# Nanobody design against a putative Eubacteriales synthase

The target is a putative 2-succinyl-6-hydroxy-2,4-cyclohexadiene-1-carboxylate synthase from Eubacteriales, possibly a single domain of the protein. The site is mostly helical, with adjoining loops, and mixes charged, aromatic and aliphatic side chains.

Target sequence: MFITIDNIRYAVVTRGTGPPMLCLHGFAENFSTWDFIHLEHCQMVLVDLIGHGHSDKPESLAPYRVSAIIGQLHKLMQLLGHQKYALMGYSMGGRLALAYTLAYPQEITRLVLESSSYGECDTQNRARRRNHDVWLAKAILVNGIEWFNGYWSGLDLFTSQQNLPHNIRDKISERRLLNLPHALANTLLGNGQGNFPCLQEQITHLSVPVLYINGEYDDKYRNIGAEFAQLNPGIRRETIRDAGHNNHIEKPHLFNEVVNNWLLY

Starting nanobody (VHH): QVQLQESGGGLVQPGGSLRLSCAASGFTLGNYFMSWVRQAPGEGREWVSSIGPFDGEGYYADSVKGRFTIARDNVKNTLYLLMDSLKSDDTAVYYCAREDYMNDLDSWGQGTQVTVSS

Every structure and outcome here is a computed prediction, with no affinity measurement behind it. Residues are numbered sequentially along each chain, not by an antibody scheme. All changes are in the binder, and each design is made from the running best and compared with it.

## The helix face from Arg128 to Trp135

The first design combines F33W in CDR1 with E99D in CDR3, and predicted affinity increases. Binder Phe33 lies against target His132 and Trp135; the larger tryptophan keeps both and reaches Asn131. Binder Asp99 retains the glutamate's salt bridge to target Arg128 and now packs against that residue, while giving up its contacts with His132. Either change could account for the gain. Both are carried forward in the new running best.

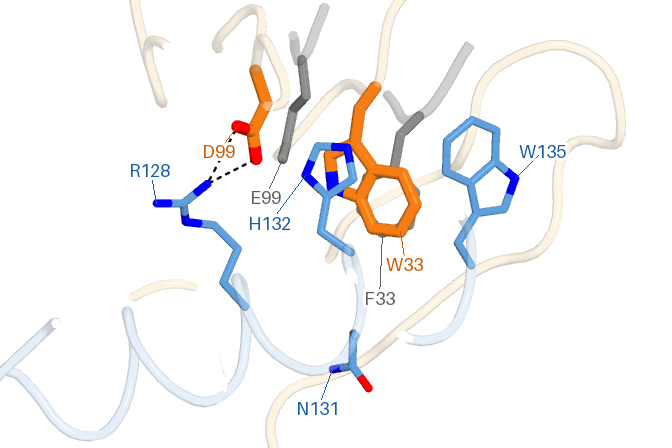
F33W and E99D, with old side chains in gray, new ones in orange, and target Arg128, Asn131, His132 and Trp135 in blue. Only one of the repeated predictions is pictured each time, with dashes for its possible hydrogen bonds; some don't hold up in repeat predictions, and the text doesn't count them.

With Y32H in CDR1 and Y59F in CDR2, the design scores below the running best. Binder position 32 only grazes target Asp156 with either side chain, and Phe59 meets target Asn131 and Trp135 as the tyrosine does. These contacts do not explain the drop, although packing thins elsewhere: binder Trp33 loses target Asn131, and framework Trp47 loses target Gln124 and Ala127.

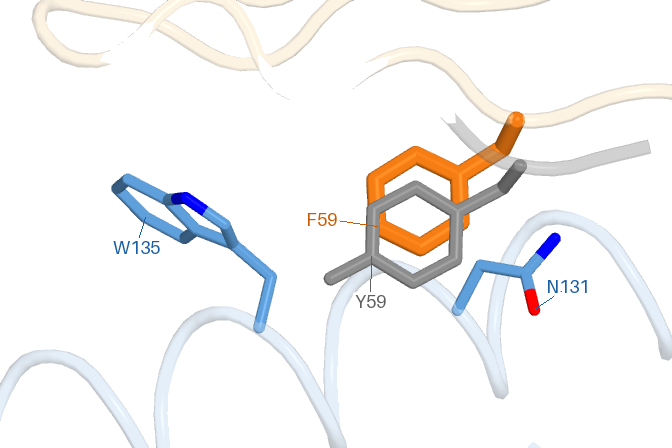
Y59F beside target Asn131 and Trp135.

## CDR3, CDR2 and the target's hydrophobic side chains

The CDR3 pair Y101P and N103Q is predicted to weaken binding. Binder Tyr101 rests against target His132, Leu136 and Trp152 and hydrogen-bonds to Asp133. Proline keeps the backbone hydrogen bond to target Arg129 and picks up Gln193 and Leu155, but has no aromatic ring or hydroxyl to maintain the other contacts. Binder Gln103 gains packing on target Leu157, apparently too little to compensate.

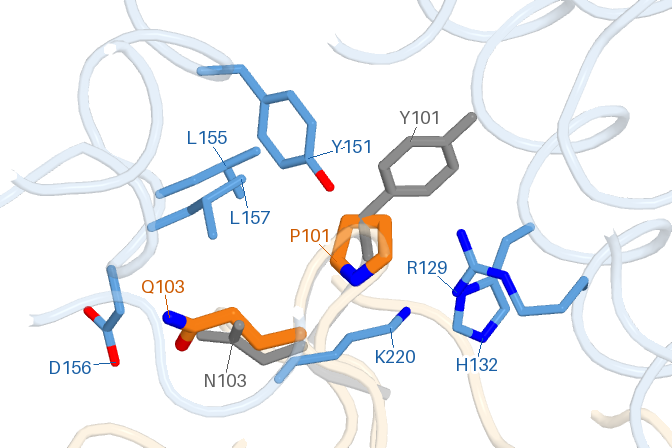
Y101P and N103Q among target Arg129, His132, Leu155 and Leu157.

Predicted affinity decreases with F54L in CDR2 and L105I in CDR3. Binder Leu54 still meets target Trp147, though without an aromatic face. Binder Leu105 lies along target Arg128, whereas isoleucine, which branches nearer the backbone, hardly reaches it. Poorer packing at either position could be responsible.

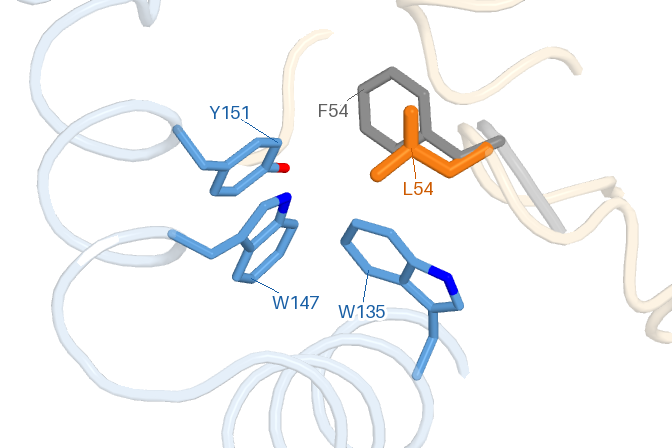
F54L with target Trp135, Trp147 and Tyr151.

A design carrying E57Q in CDR2 and M102F in CDR3 underperforms in silico. Neutral Gln57 forfeits the binder's salt bridge to target Lys138. Binder Phe102 keeps the methionine's contacts with target Trp152 and Leu157, and exchanges Tyr221 for Leu155 and Phe158. The salt bridge from binder Arg98 to target Asp156 also disappears. Lost charge pairing is a plausible cause, but the ring's bulk may matter too.

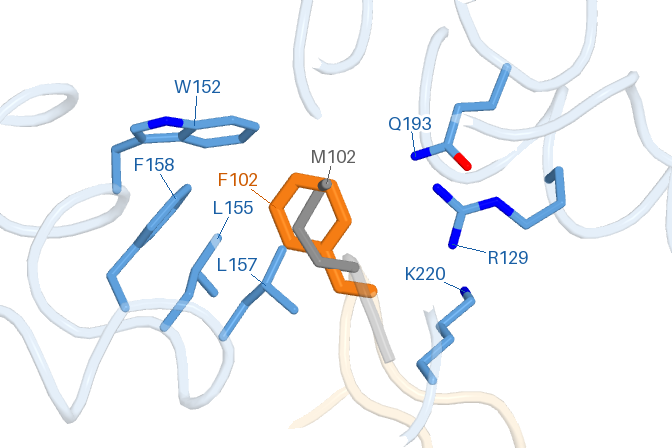
M102F among target Trp152, Leu155, Leu157 and Phe158.

Y101P on its own is predicted to bind worse. The binder's backbone still hydrogen-bonds to target Arg129 and adds Gln193, but the packing on His132, Leu136 and Trp152 is gone, as is the hydrogen bond to Asp133. This isolates the change and suggests that the spot suits a large ring with a polar tip. Proline may also constrain the loop unfavorably.

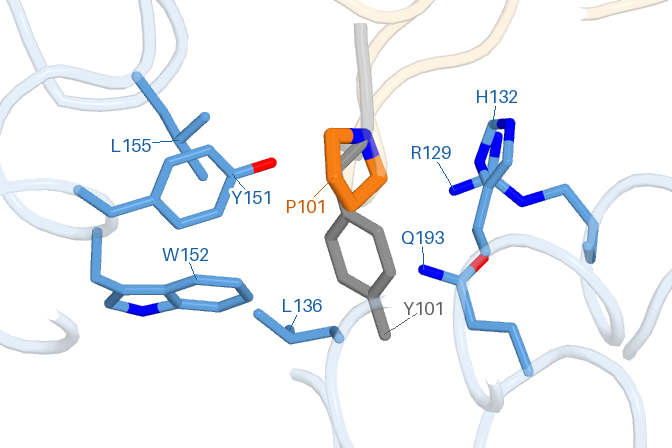
Y101P with target Arg129, His132, Leu136, Trp152 and Gln193.

## Around target Arg128 and Arg129

The single change L105F scores below the running best. Phenylalanine packs against target Arg128 as leucine does, so the local contact gives no explanation. Binder Trp33 loses target Asn131, and binder Trp47 loses Gln124 and Ala127, which may mean that the larger side chain shifts how the nanobody sits on the helix.

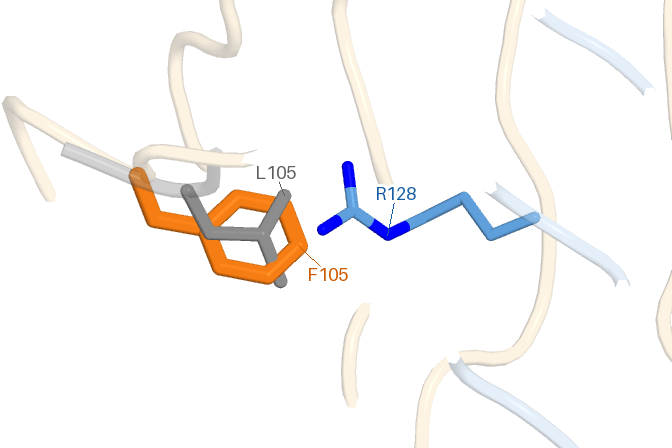
L105F next to target Arg128.

Together, S50T and Y59M in CDR2 are predicted to weaken binding greatly. In the running best, binder Ser50 only brushes target Arg128, while Tyr59 covers target Asn131 and Trp135. The new design cannot be placed reliably on the target, so its contacts are unknown. Losing the flat ring or crowding position 50 with a methyl group are both possible causes.

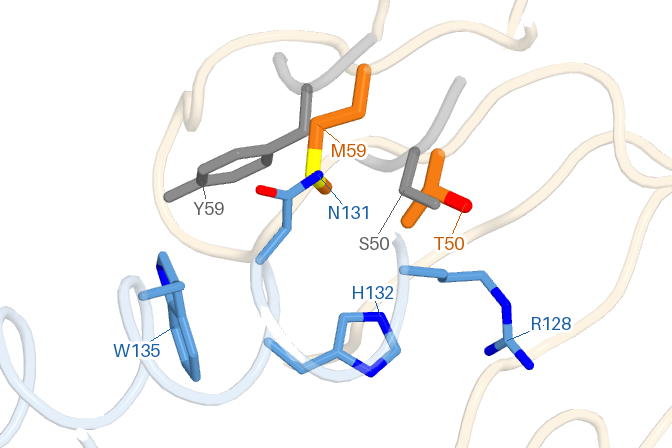
S50T and Y59M with target Arg128, Asn131, His132 and Trp135.

Predicted affinity decreases sharply with L105Y and D106R in CDR3. Locally, both look reasonable: binder Tyr105 adds a hydrogen bond to its packing on target Arg128, and Arg106 lies against target Asp156, removing a clash of negative charges. These contacts do not account for the result. The cost may lie farther away, where binder Glu46, Trp47 and Tyr59 lose target Gln124, Ala127 and Trp135, respectively.

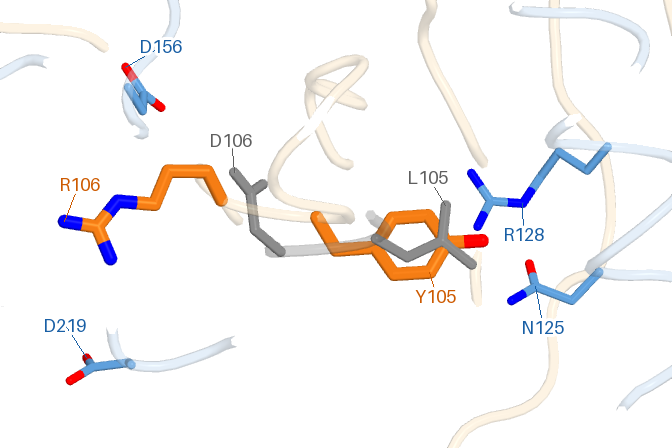
L105Y and D106R near target Asn125, Arg128, Asp156 and Asp219.

D55I in CDR2, paired with M102D, underperforms in silico. Binder position 55 goes from a marginal touch on target Trp135 to no consistent contact. Binder Asp102 forms salt bridges with target Arg129 and Lys220 and hydrogen bonds with Gln193 and Tyr221, but abandons the methionine's packing on Trp152 and Leu157. The polar contacts may not repay the lost hydrophobic packing and the cost of stripping water from a carboxylate, although D55I could contribute.

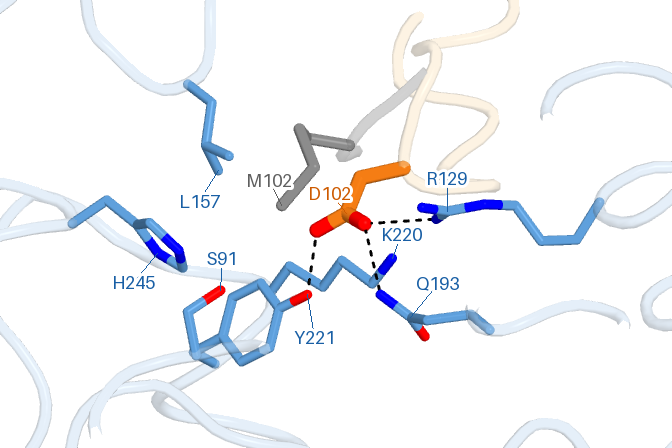
M102D among target Arg129, Leu157, Gln193, Lys220 and Tyr221.

The design with Y101P and L105P scores far below the running best. No dependable binding arrangement emerges to compare with the old contacts, in which binder Tyr101 meets target His132, Leu136 and Trp152 and binder Leu105 meets Arg128. Since Y101P alone costs less, L105P appears to add harm in this combination, perhaps by distorting CDR3.

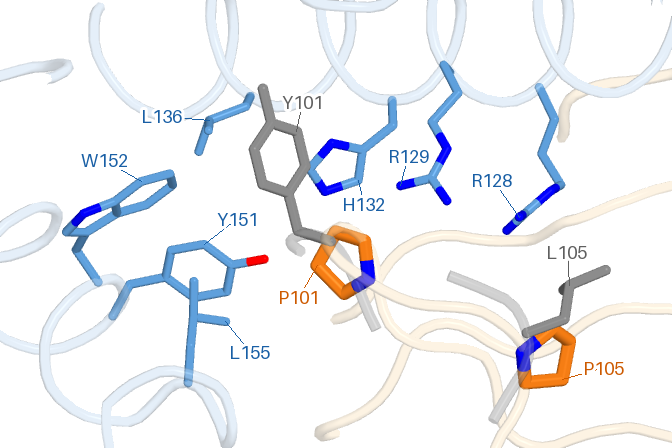
Y101P and L105P with target Arg128, Arg129, His132, Leu136 and Trp152.

D99N alone is predicted to bind much worse. Binder Asp99 packs against target Arg128 and forms a salt bridge with it; with asparagine, the complex can no longer be modelled with confidence. The two side chains are almost the same size, which points to the negative charge as the important feature.

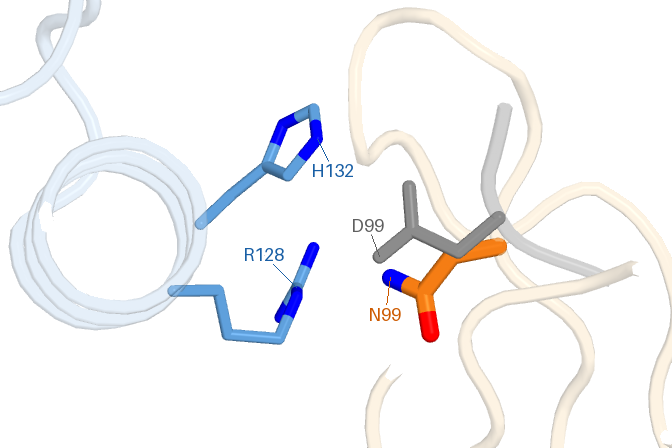
D99N beside target Arg128 and His132.

## The patch from Trp152 to Phe158

With M102L alone, predicted affinity increases. Leucine keeps the methionine's packing on target Trp152 and Leu157 and its backbone hydrogen bond to Lys220, while trading Tyr221 for Leu155 and Phe158. Its compact, branched shape seems to fit this hydrophobic patch well enough to offset binder Asp104 losing its salt bridge to target Lys220. Phenylalanine reaches the same residues in the earlier design with E57Q, so that loss may reflect either ring size or the accompanying change. Leu102 joins Trp33 and Asp99 in the running best.

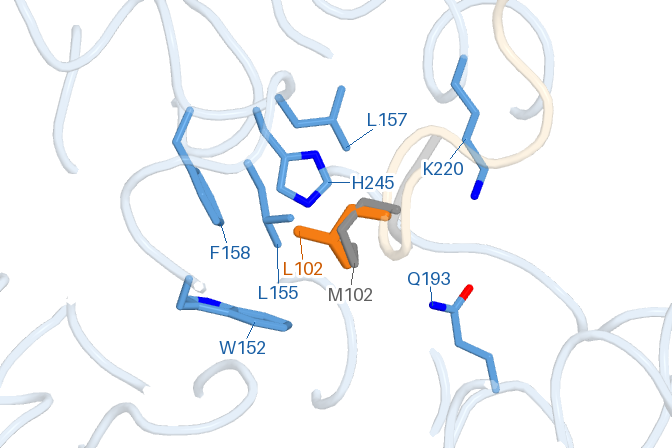
M102L among target Trp152, Leu155, Leu157, Phe158 and Lys220.

## Around target His132 and Trp135

W33F with N103S outperforms the running best in silico. The restored binder Phe33 keeps target His132 and Trp135 and lets go of Asn131, while binder Ser103 touches target Leu157 as the asparagine does. The contacts offer no clear reason for the gain, and neither change can be credited alone. Tryptophan's extra reach does appear dispensable here. Both changes are carried forward.

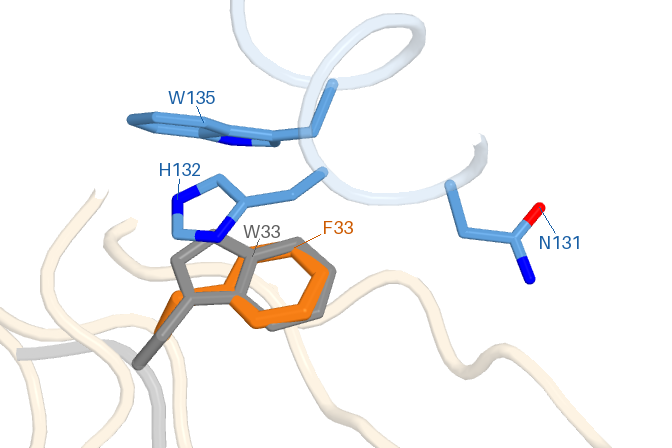
W33F beside target Asn131, His132 and Trp135.

Combining Y101P with D104G in CDR3 brings a large decrease in predicted affinity. Binder Pro101 finds packing on target His132, Tyr151, Trp152 and Leu155, but loses Asp133 and Leu136. Glycine removes the salt bridges from binder Asp104 to target Arg128 and Arg129. The drop is larger than for Y101P alone, suggesting that this charge matters, though the two designs come from different parents.

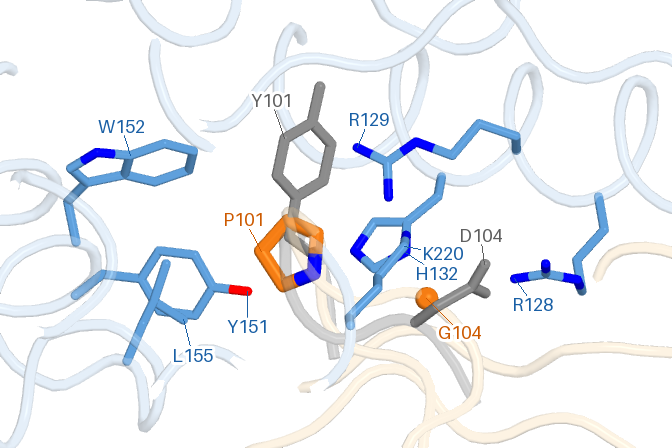
Y101P and D104G with target Arg128, Arg129, His132, Trp152 and Lys220.

F33G and E57T together score far below the running best. Without a side chain, binder position 33 loses target His132 and scarcely meets Trp135, and binder Phe54 also slips off Trp135. Binder Thr57 cannot replace the glutamate's salt bridge to target Lys138. The lost aromatic cover and the lost charge pair may both contribute.

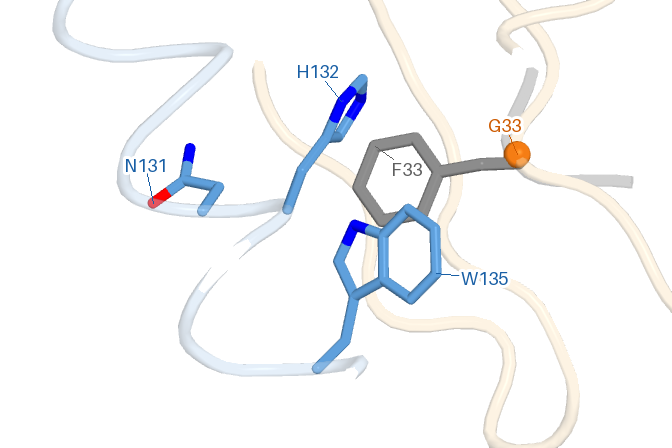
F33G with target Asn131, His132 and Trp135.

A design with Y59H and Y101D is predicted to bind far worse. Its position on the target is too uncertain for contacts to be read. Histidine offers a smaller, more polar ring where binder Tyr59 covers target Asn131 and Trp135. Aspartate would remove the packing of binder Tyr101 and could put a negative charge near target Asp133, a plausible but unisolated cause.

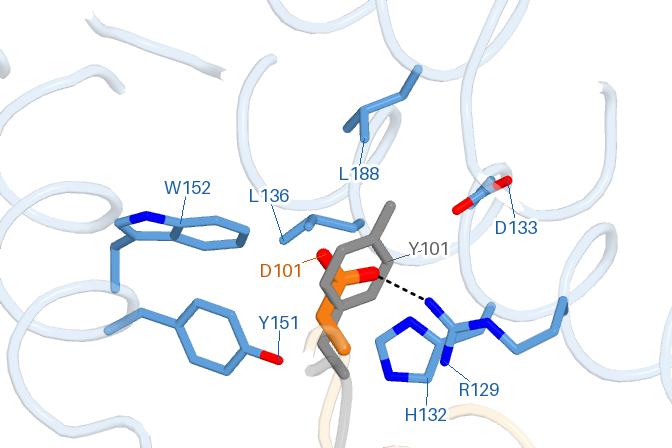
Y101D among target Arg129, His132, Asp133, Leu136 and Trp152.

## The whole interface

The best design overall is the one produced by W33F and N103S. It differs from the start by E99D, M102L and N103S, with position 33 back at phenylalanine. It is predicted to bind far better than the starting nanobody, and its interface is modelled with confidence.

Final sequence: QVQLQESGGGLVQPGGSLRLSCAASGFTLGNYFMSWVRQAPGEGREWVSSIGPFDGEGYYADSVKGRFTIARDNVKNTLYLLMDSLKSDDTAVYYCARDDYLSDLDSWGQGTQVTVSS

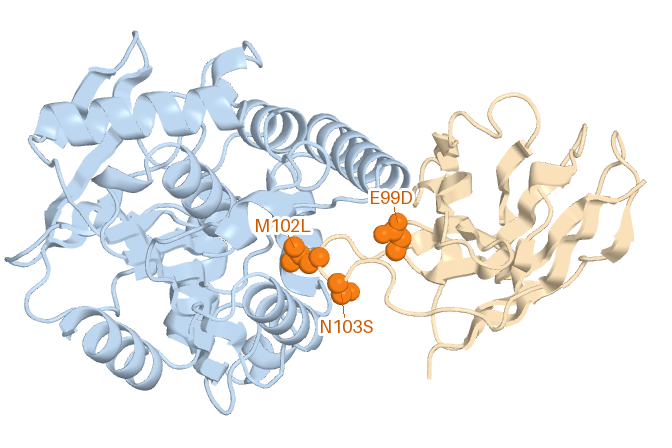
The final complex, with the target in pale blue, the binder in pale orange, and the changed side chains E99D, M102L and N103S as orange spheres.

The predictions favor a binder whose CDR3 combines negative charge with hydrophobic packing. Binder Asp99 pairs with target Arg128, and Asp104 with both Arg128 and Arg129. Binder position 101 favors tyrosine, which packs among target His132, Leu136 and Trp152 and hydrogen-bonds to Asp133. Leucine is the favored side chain at binder position 102, against target Trp152, Leu155, Leu157 and Phe158, and at 105, along target Arg128. A small serine is accommodated at 103.

Outside CDR3, the favored designs keep aromatic rings at binder positions 33, 54 and 59 around target Trp135, and binder Glu57 opposite target Lys138, although this evidence comes from paired changes. Framework Glu46 and Trp47 extend the interface to target Gln124.

The predictions argue most directly against neutralizing binder Asp99, placing proline at 101 or putting an aromatic ring at 105. Paired changes also caution against aspartate at 101 or 102, proline at 105, and glycine at 33 or 104. New polar contacts do not reliably raise predicted affinity when existing packing is lost along the way.